# Reading a nanobody interface against a bacterial phosphoesterase

The target is a phosphoesterase from the Terrabacteria group.

Target sequence: MNYLVISDTHSIGSKLINLISRYPGYQIIHLGDAQDDLSFLKKMNAIVVRGNCDFEGKDEIILDSIYGKMLITHGHLYNVKNRYDNIYYRGLELNCKYILFGHTHQALAQDINGHYLLNPGSLKNGTYILIEKGIPILKNDFE

Starting nanobody, numbered sequentially along its chain: QVQLVESGGGLVQPGRSLRLSCAASGYDFSLMNMAWYRQAPGKQRELVASIDRLGEGDYADSVKGRFTISRDNGKNTVYLQMNSLKPEDTAVYYCNVNYSDYWGQGTQVTVSS

In silico complex, binder last:
């Protein structure tokens, strides 16, 4: 199972379709603030969490994977613009190997004591993350 | 309404095989990533295998090399071929969409001499 992790697309439209077409069969995870992109993401059966600009949806999803559990959230409820310890501790509490968040628009991929702290950044800034067979890969090649 | 119907369970001796089936309805099945879970008595439900919409499968370490997940999009069905069964495989088996709250009734698999 491979994952395409994106965030904060803010109605990017057809460019999102172009990215998704590069990764057929990948499960799409969108970490919030999709805005007008939401209807297309639902058609593609994406896992989407609610961002601070969204009215509806789940604030947090715990996804089972063969590689370990994933904490999936936008991050606005964990003060991620100022600090990462709250969301990291939440991930440890839930025994999550992967801690996925957005909101900051700042790409991040760190392994902290066997727990991945992952932010794809905003796709508008050209960044996204792949998780391929459990291995996170930060990409900065989207134009 | 989403429905998932598991079948193919039974009582078998160690070393034997079973094939589980899961018929899905109320979904666009061709767009869904599917999974098999199991729950042994007194244990939490655990992920056993998953299959993406292109047919690529992944497996828990405890079943690698013995179990095979597959799908038939024409029949809206996902399968679990279980070979070389062990007493530790005894559980109720459930199929699911890998992140959904939609659960069927499950099918009982019992491996006993």

Every structure and outcome here comes from computational prediction, and none has been measured in an assay.

## CDR2 beside the target's M1, G25 and I66

What happens if the binder's CDR2 takes D to E at position 52 and E to P at position 56? The pair is predicted to destabilize the complex severely. In the parent, the best design so far, D52 rests against the target's M1, while E56 has no lasting partner. The candidate cannot be placed reliably on the target. A longer acid may fit poorly, or proline may distort the loop.

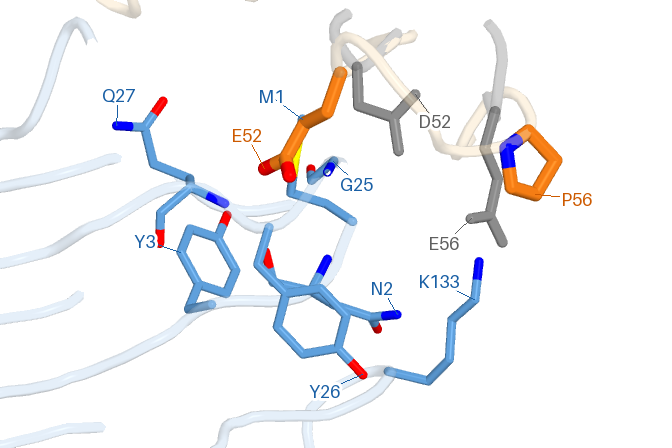
D to E at position 52 and E to P at position 56 are overlaid on the parent's pose near the target's M1, G25 and Q27, with old side chains gray, new ones orange and target residues blue. The close-ups each come from a single predicted structure, whose polar contacts are dashed; a bond that most other predictions lack is treated as absent in the text.

What about D to S at position 52, with G to R at position 57? Strong destabilization is predicted again, with no dependable pose. Serine offers less surface to the target's M1, and arginine adds bulk where glycine has no steady target contact. Either mutation could be responsible.

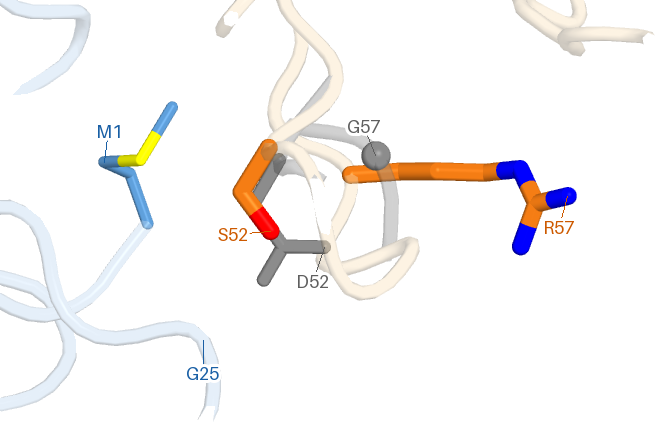
D to S at position 52 and G to R at position 57 are laid onto the parent's pose beside the target's M1 and G25.

How does I to F at position 51 fare? It is predicted to destabilize the complex greatly. The binder's I51 only grazes the target's M1, so its contacts do not explain why the candidate has no convincing pose. Perhaps the rigid ring disturbs the nanobody's own packing beneath CDR2.

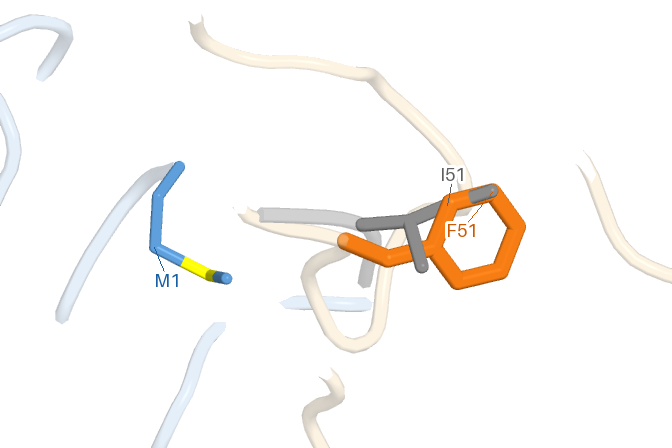
I to F at position 51 is shown on the parent's pose with the target's M1.

What follows from G to T at position 57 and Y to F at position 59? The modelled complex is far less stable, and its arrangement is uncertain. The binder's G57 has no regular partner, and its Y59 just brushes the target's I66. Both candidates that replace G57 fare badly, which may mean the loop needs glycine's flexibility, but each carries a second mutation.

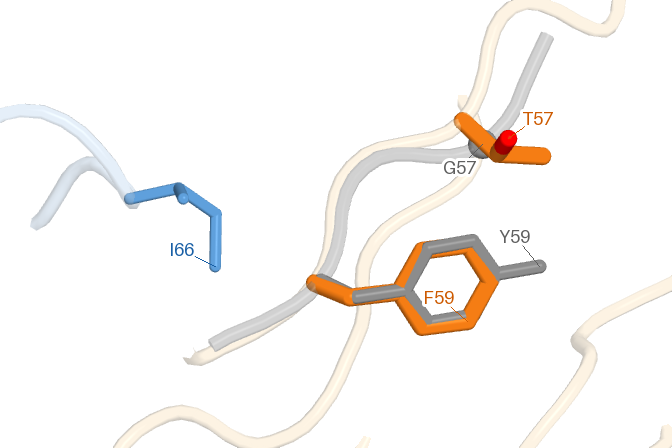
G to T at position 57 and Y to F at position 59 are overlaid on the parent's pose near the target's I66.

Which way does the complex go with R to Y at position 53 and Y to H at position 59? The prediction is a large destabilization. The parent's R53 lies against the target's G25, and its Y59 skims I66, but the candidate gives no trustworthy contacts to compare. A stiff ring may substitute poorly for flexible arginine, though this pair cannot separate the two mutations.

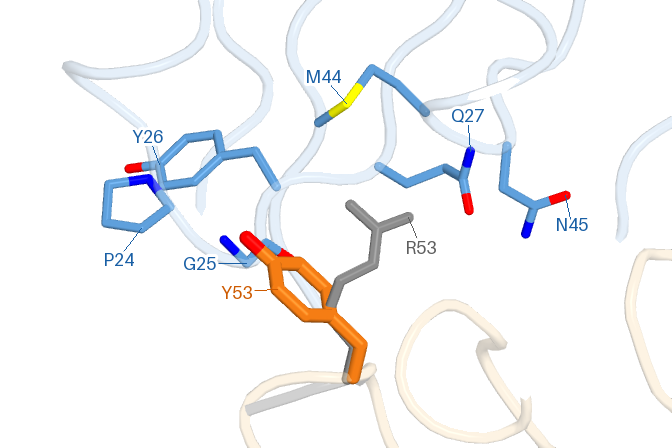
R to Y at position 53 is laid onto the parent's pose among the target's P24, G25, M44 and N45.

And R to G at position 53 alone? This too is predicted to destabilize the complex sharply. Glycine removes the side chain that meets the target's G25, and no reliable pose remains. Lost packing and a looser backbone are both plausible causes.

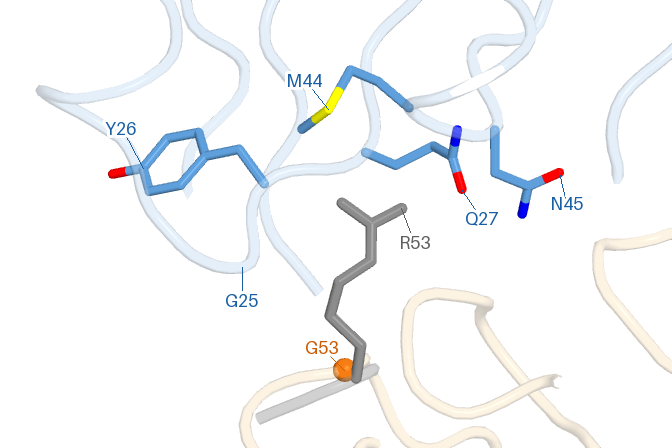
R to G at position 53 appears on the parent's pose with the target's G25, Y26, M44 and N45.

## CDR3 near the target's I47, and CDR2 near P24

What does Y to R at position 99 do in CDR3? It is predicted to leave the complex much less stable. The binder's Y99 hydrogen-bonds to the target's N45 and leans on I47, whereas the arginine candidate cannot be positioned with confidence. A long, charged side chain probably suits the hydrophobic surface around I47 and L63 poorly.

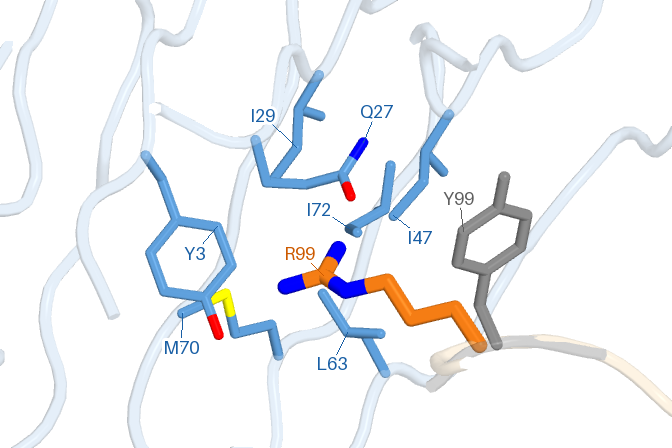
Y to R at position 99 is overlaid on the parent's pose near the target's Y3, Q27, I47 and L63.

Back in CDR2, what comes of L to S at position 54? A steep loss of stability is predicted. The binder's L54 covers the target's P24 and G25, and with serine the pose becomes uncertain. A proline ring and a bare stretch of backbone offer a surface for leucine to lie on, which small, polar serine likely cannot cover.

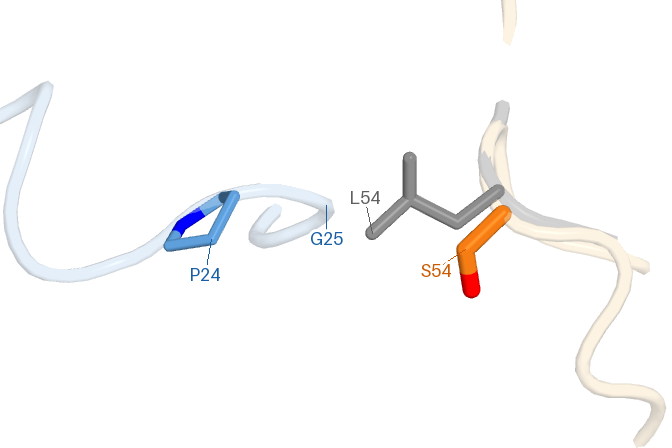
L to S at position 54 is shown beside the target's P24 and G25.

## Around the target's N-terminus

What if Y to H at position 59 is paired with N to T at position 98? The pair is predicted to stabilize the complex, and this candidate becomes the parent. H59 grazes the target's I66 just as tyrosine does. N98 only skims the target's Y3, L63 and D64, whereas T98 settles against M1, whose hydrophobic side chain may suit threonine's methyl group.

Other contacts shift too. The binder's Y99 now packs against the target's Y3 and hydrogen-bonds to both Y3 and the backbone of D64, while the binder's D52 leaves M1.

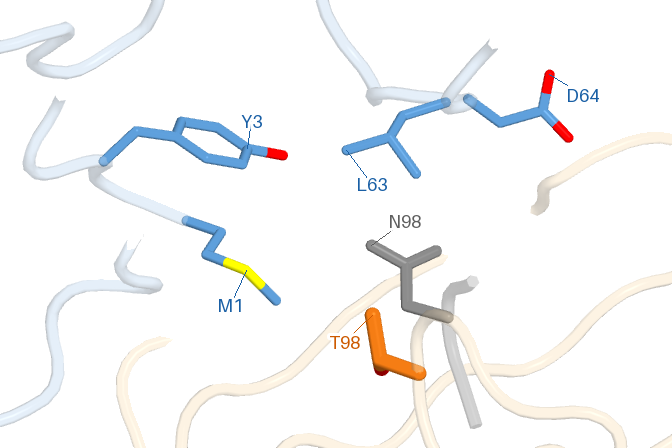
N to T at position 98 is shown with the target's M1, Y3, L63 and D64.

What happens with T to N at position 98, leaving H59 in place? The reversal is predicted to destabilize the complex, so threonine stays. Asparagine gives up the target's M1 and only brushes Q27 and N45. The binder's D52 returns to M1, and its Y99 loses the new contacts with Y3 and D64. This isolates a contribution from T98, perhaps partly through how it positions its neighbour. Whether H59 helps remains open.

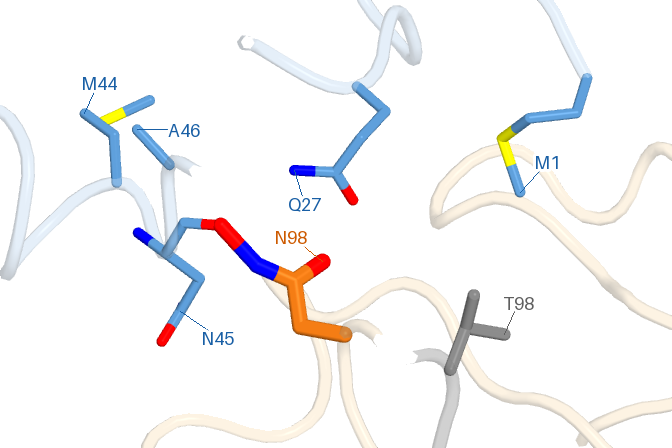
T to N at position 98 is shown near the target's M1, Q27 and N45.

How about N to F at position 33, in CDR1, with S to W at position 50? Together they are predicted to destabilize the complex heavily. The binder's N33 touches the target's M1 and hydrogen-bonds to Q27, while its S50 lies at the fringe of M1 and I66. No credible pose emerges for the candidate. Phenylalanine's side chain cannot make that hydrogen bond, and two large rings may crowd M1, but neither mutation is tested alone.

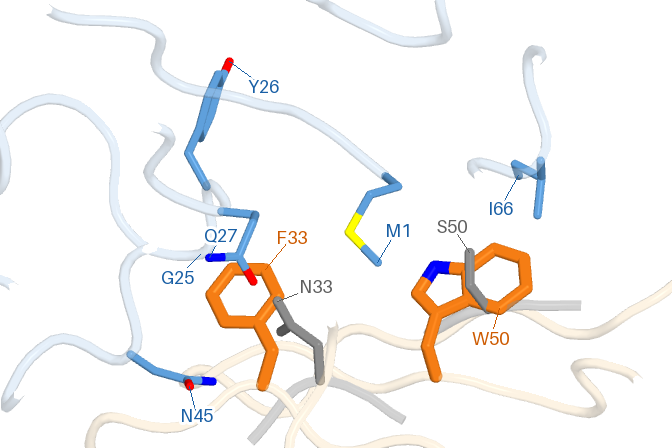
N to F at position 33 and S to W at position 50 are shown with the target's M1, Q27, N45 and I66.

## CDR3 beside the target's L63 and D64

What would you expect from Y to G at position 99? It is predicted to stabilize the complex greatly, and G99 joins H59 and T98 in the new parent. Tyrosine packs against the target's Y3, Q27, I47 and L63 and hydrogen-bonds to Y3 and the D64 backbone. Glycine scarcely reaches I47 and L63.

The gains appear elsewhere. The binder's L31 makes a backbone hydrogen bond to the target's N45, its framework Y37 packs against D64, and its D101 forms a salt bridge with K58. In exchange, the binder's D58 loses its salt bridge to K133, and T98 eases off M1. Removing the ring may let the rest of the binding face seat better. That would also fit the poor result with bulky arginine, although that comes from an earlier parent.

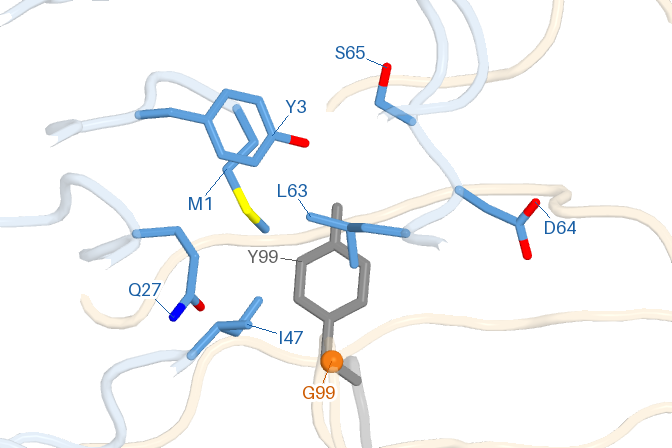
Y to G at position 99 is shown among the target's Y3, Q27, I47, L63 and D64.

## The loops facing the target's G25 and K42 to N45

On this parent, what does R to Y at position 53 do by itself? The complex is predicted to be destabilized. R53 now only brushes the target's P24, G25 and M44, while tyrosine packs against P24 and G25 and hydrogen-bonds to the G25 backbone. These added contacts do not explain the loss.

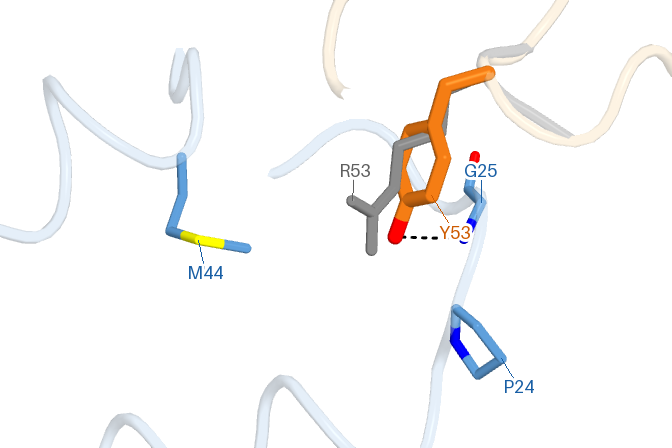
R to Y at position 53 is shown beside the target's P24, G25 and M44.

What results from Y to L at position 27 and T to G at position 98? A large destabilization is predicted. The binder's Y27 hydrogen-bonds to the backbone of the target's helical K42 and K43 and rests on N45. Leucine, shorter and without a hydroxyl, keeps no lasting contact. T98 lightly touches the target's M1, Q27, I47 and L63, while G98 grazes Q27 and N45.

The binder's L31 also loses its hydrogen bond to N45. New contacts from the binder's M32 to N45, D52 to M1 and D58 to K133 apparently do not compensate. Losing the tyrosine's hold is a plausible cause, but a second glycine in CDR3 may contribute.

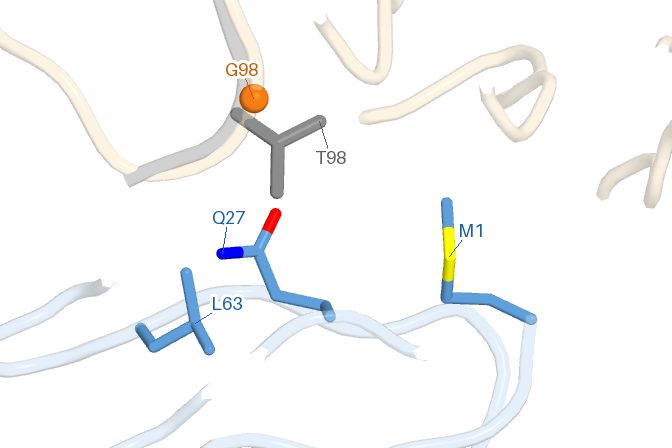
T to G at position 98 is shown with the target's M1, Q27 and L63.

Where do R to Q at position 53 and H to L at position 59 lead? They are predicted to destabilize the complex. Q53 sits more firmly on the target's G25 than arginine does, and L59, like histidine, hardly meets I66. The binder's D58 loses its hydrogen bond to the target's Y67, which may account for the decline, though either mutation could cause it.

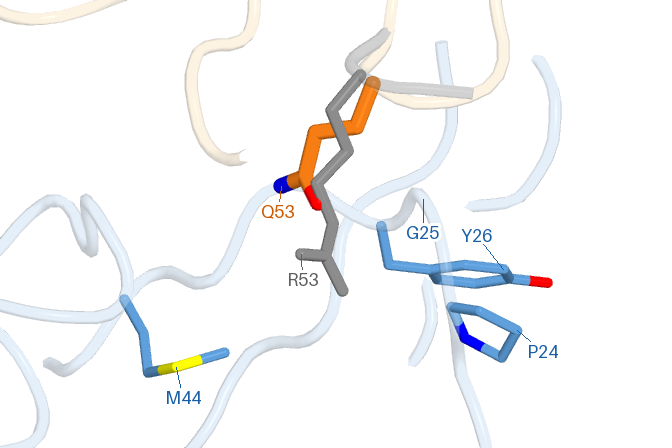
R to Q at position 53 is shown near the target's P24, G25, Y26 and M44.

## The whole interface

The best design carries Y to H at position 59, N to T at position 98 and Y to G at position 99. Its complex is predicted to be far more stable than the starting one, and its interface is modelled with confidence.

Final nanobody: QVQLVESGGGLVQPGRSLRLSCAASGYDFSLMNMAWYRQAPGKQRELVASIDRLGEGDHADSVKGRFTISRDNGKNTVYLQMNSLKPEDTAVYYCNVTGSDYWGQGTQVTVSS

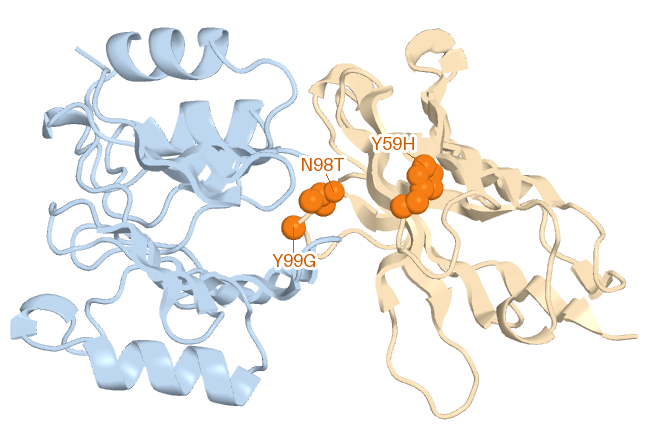
The final complex shows the target in pale blue and the binder in pale orange, with side chains that differ from the start as orange spheres.

What, then, does this target want from a binder? In CDR1, the predictions favor a tyrosine at 27 reaching the backbone of the target's K42 and K43, a backbone hydrogen bond from 31 to N45, and a compact amide at 33 beside M1 and Q27. In CDR2, they favor a hydrophobic leucine at 54 over the target's P24 and G25, with a short aspartate at 52 alongside. In CDR3, they favor threonine at 98 and glycine at 99.

The binder's Y37 and L47 cover the target's strand from D64 to I66, its D58 hydrogen-bonds to Y67 and the M1 backbone, and its D101 pairs with K58. These help carry the modelled interface, though no candidate tests alternatives.

The predictions disfavor bulk at binder position 99, a ring at 51, a small polar residue at 54, large rings at 33 and 50 together, and every tested replacement of R53. Above all, they favor a face that fits as a whole, even when one side chain gives up its own contacts.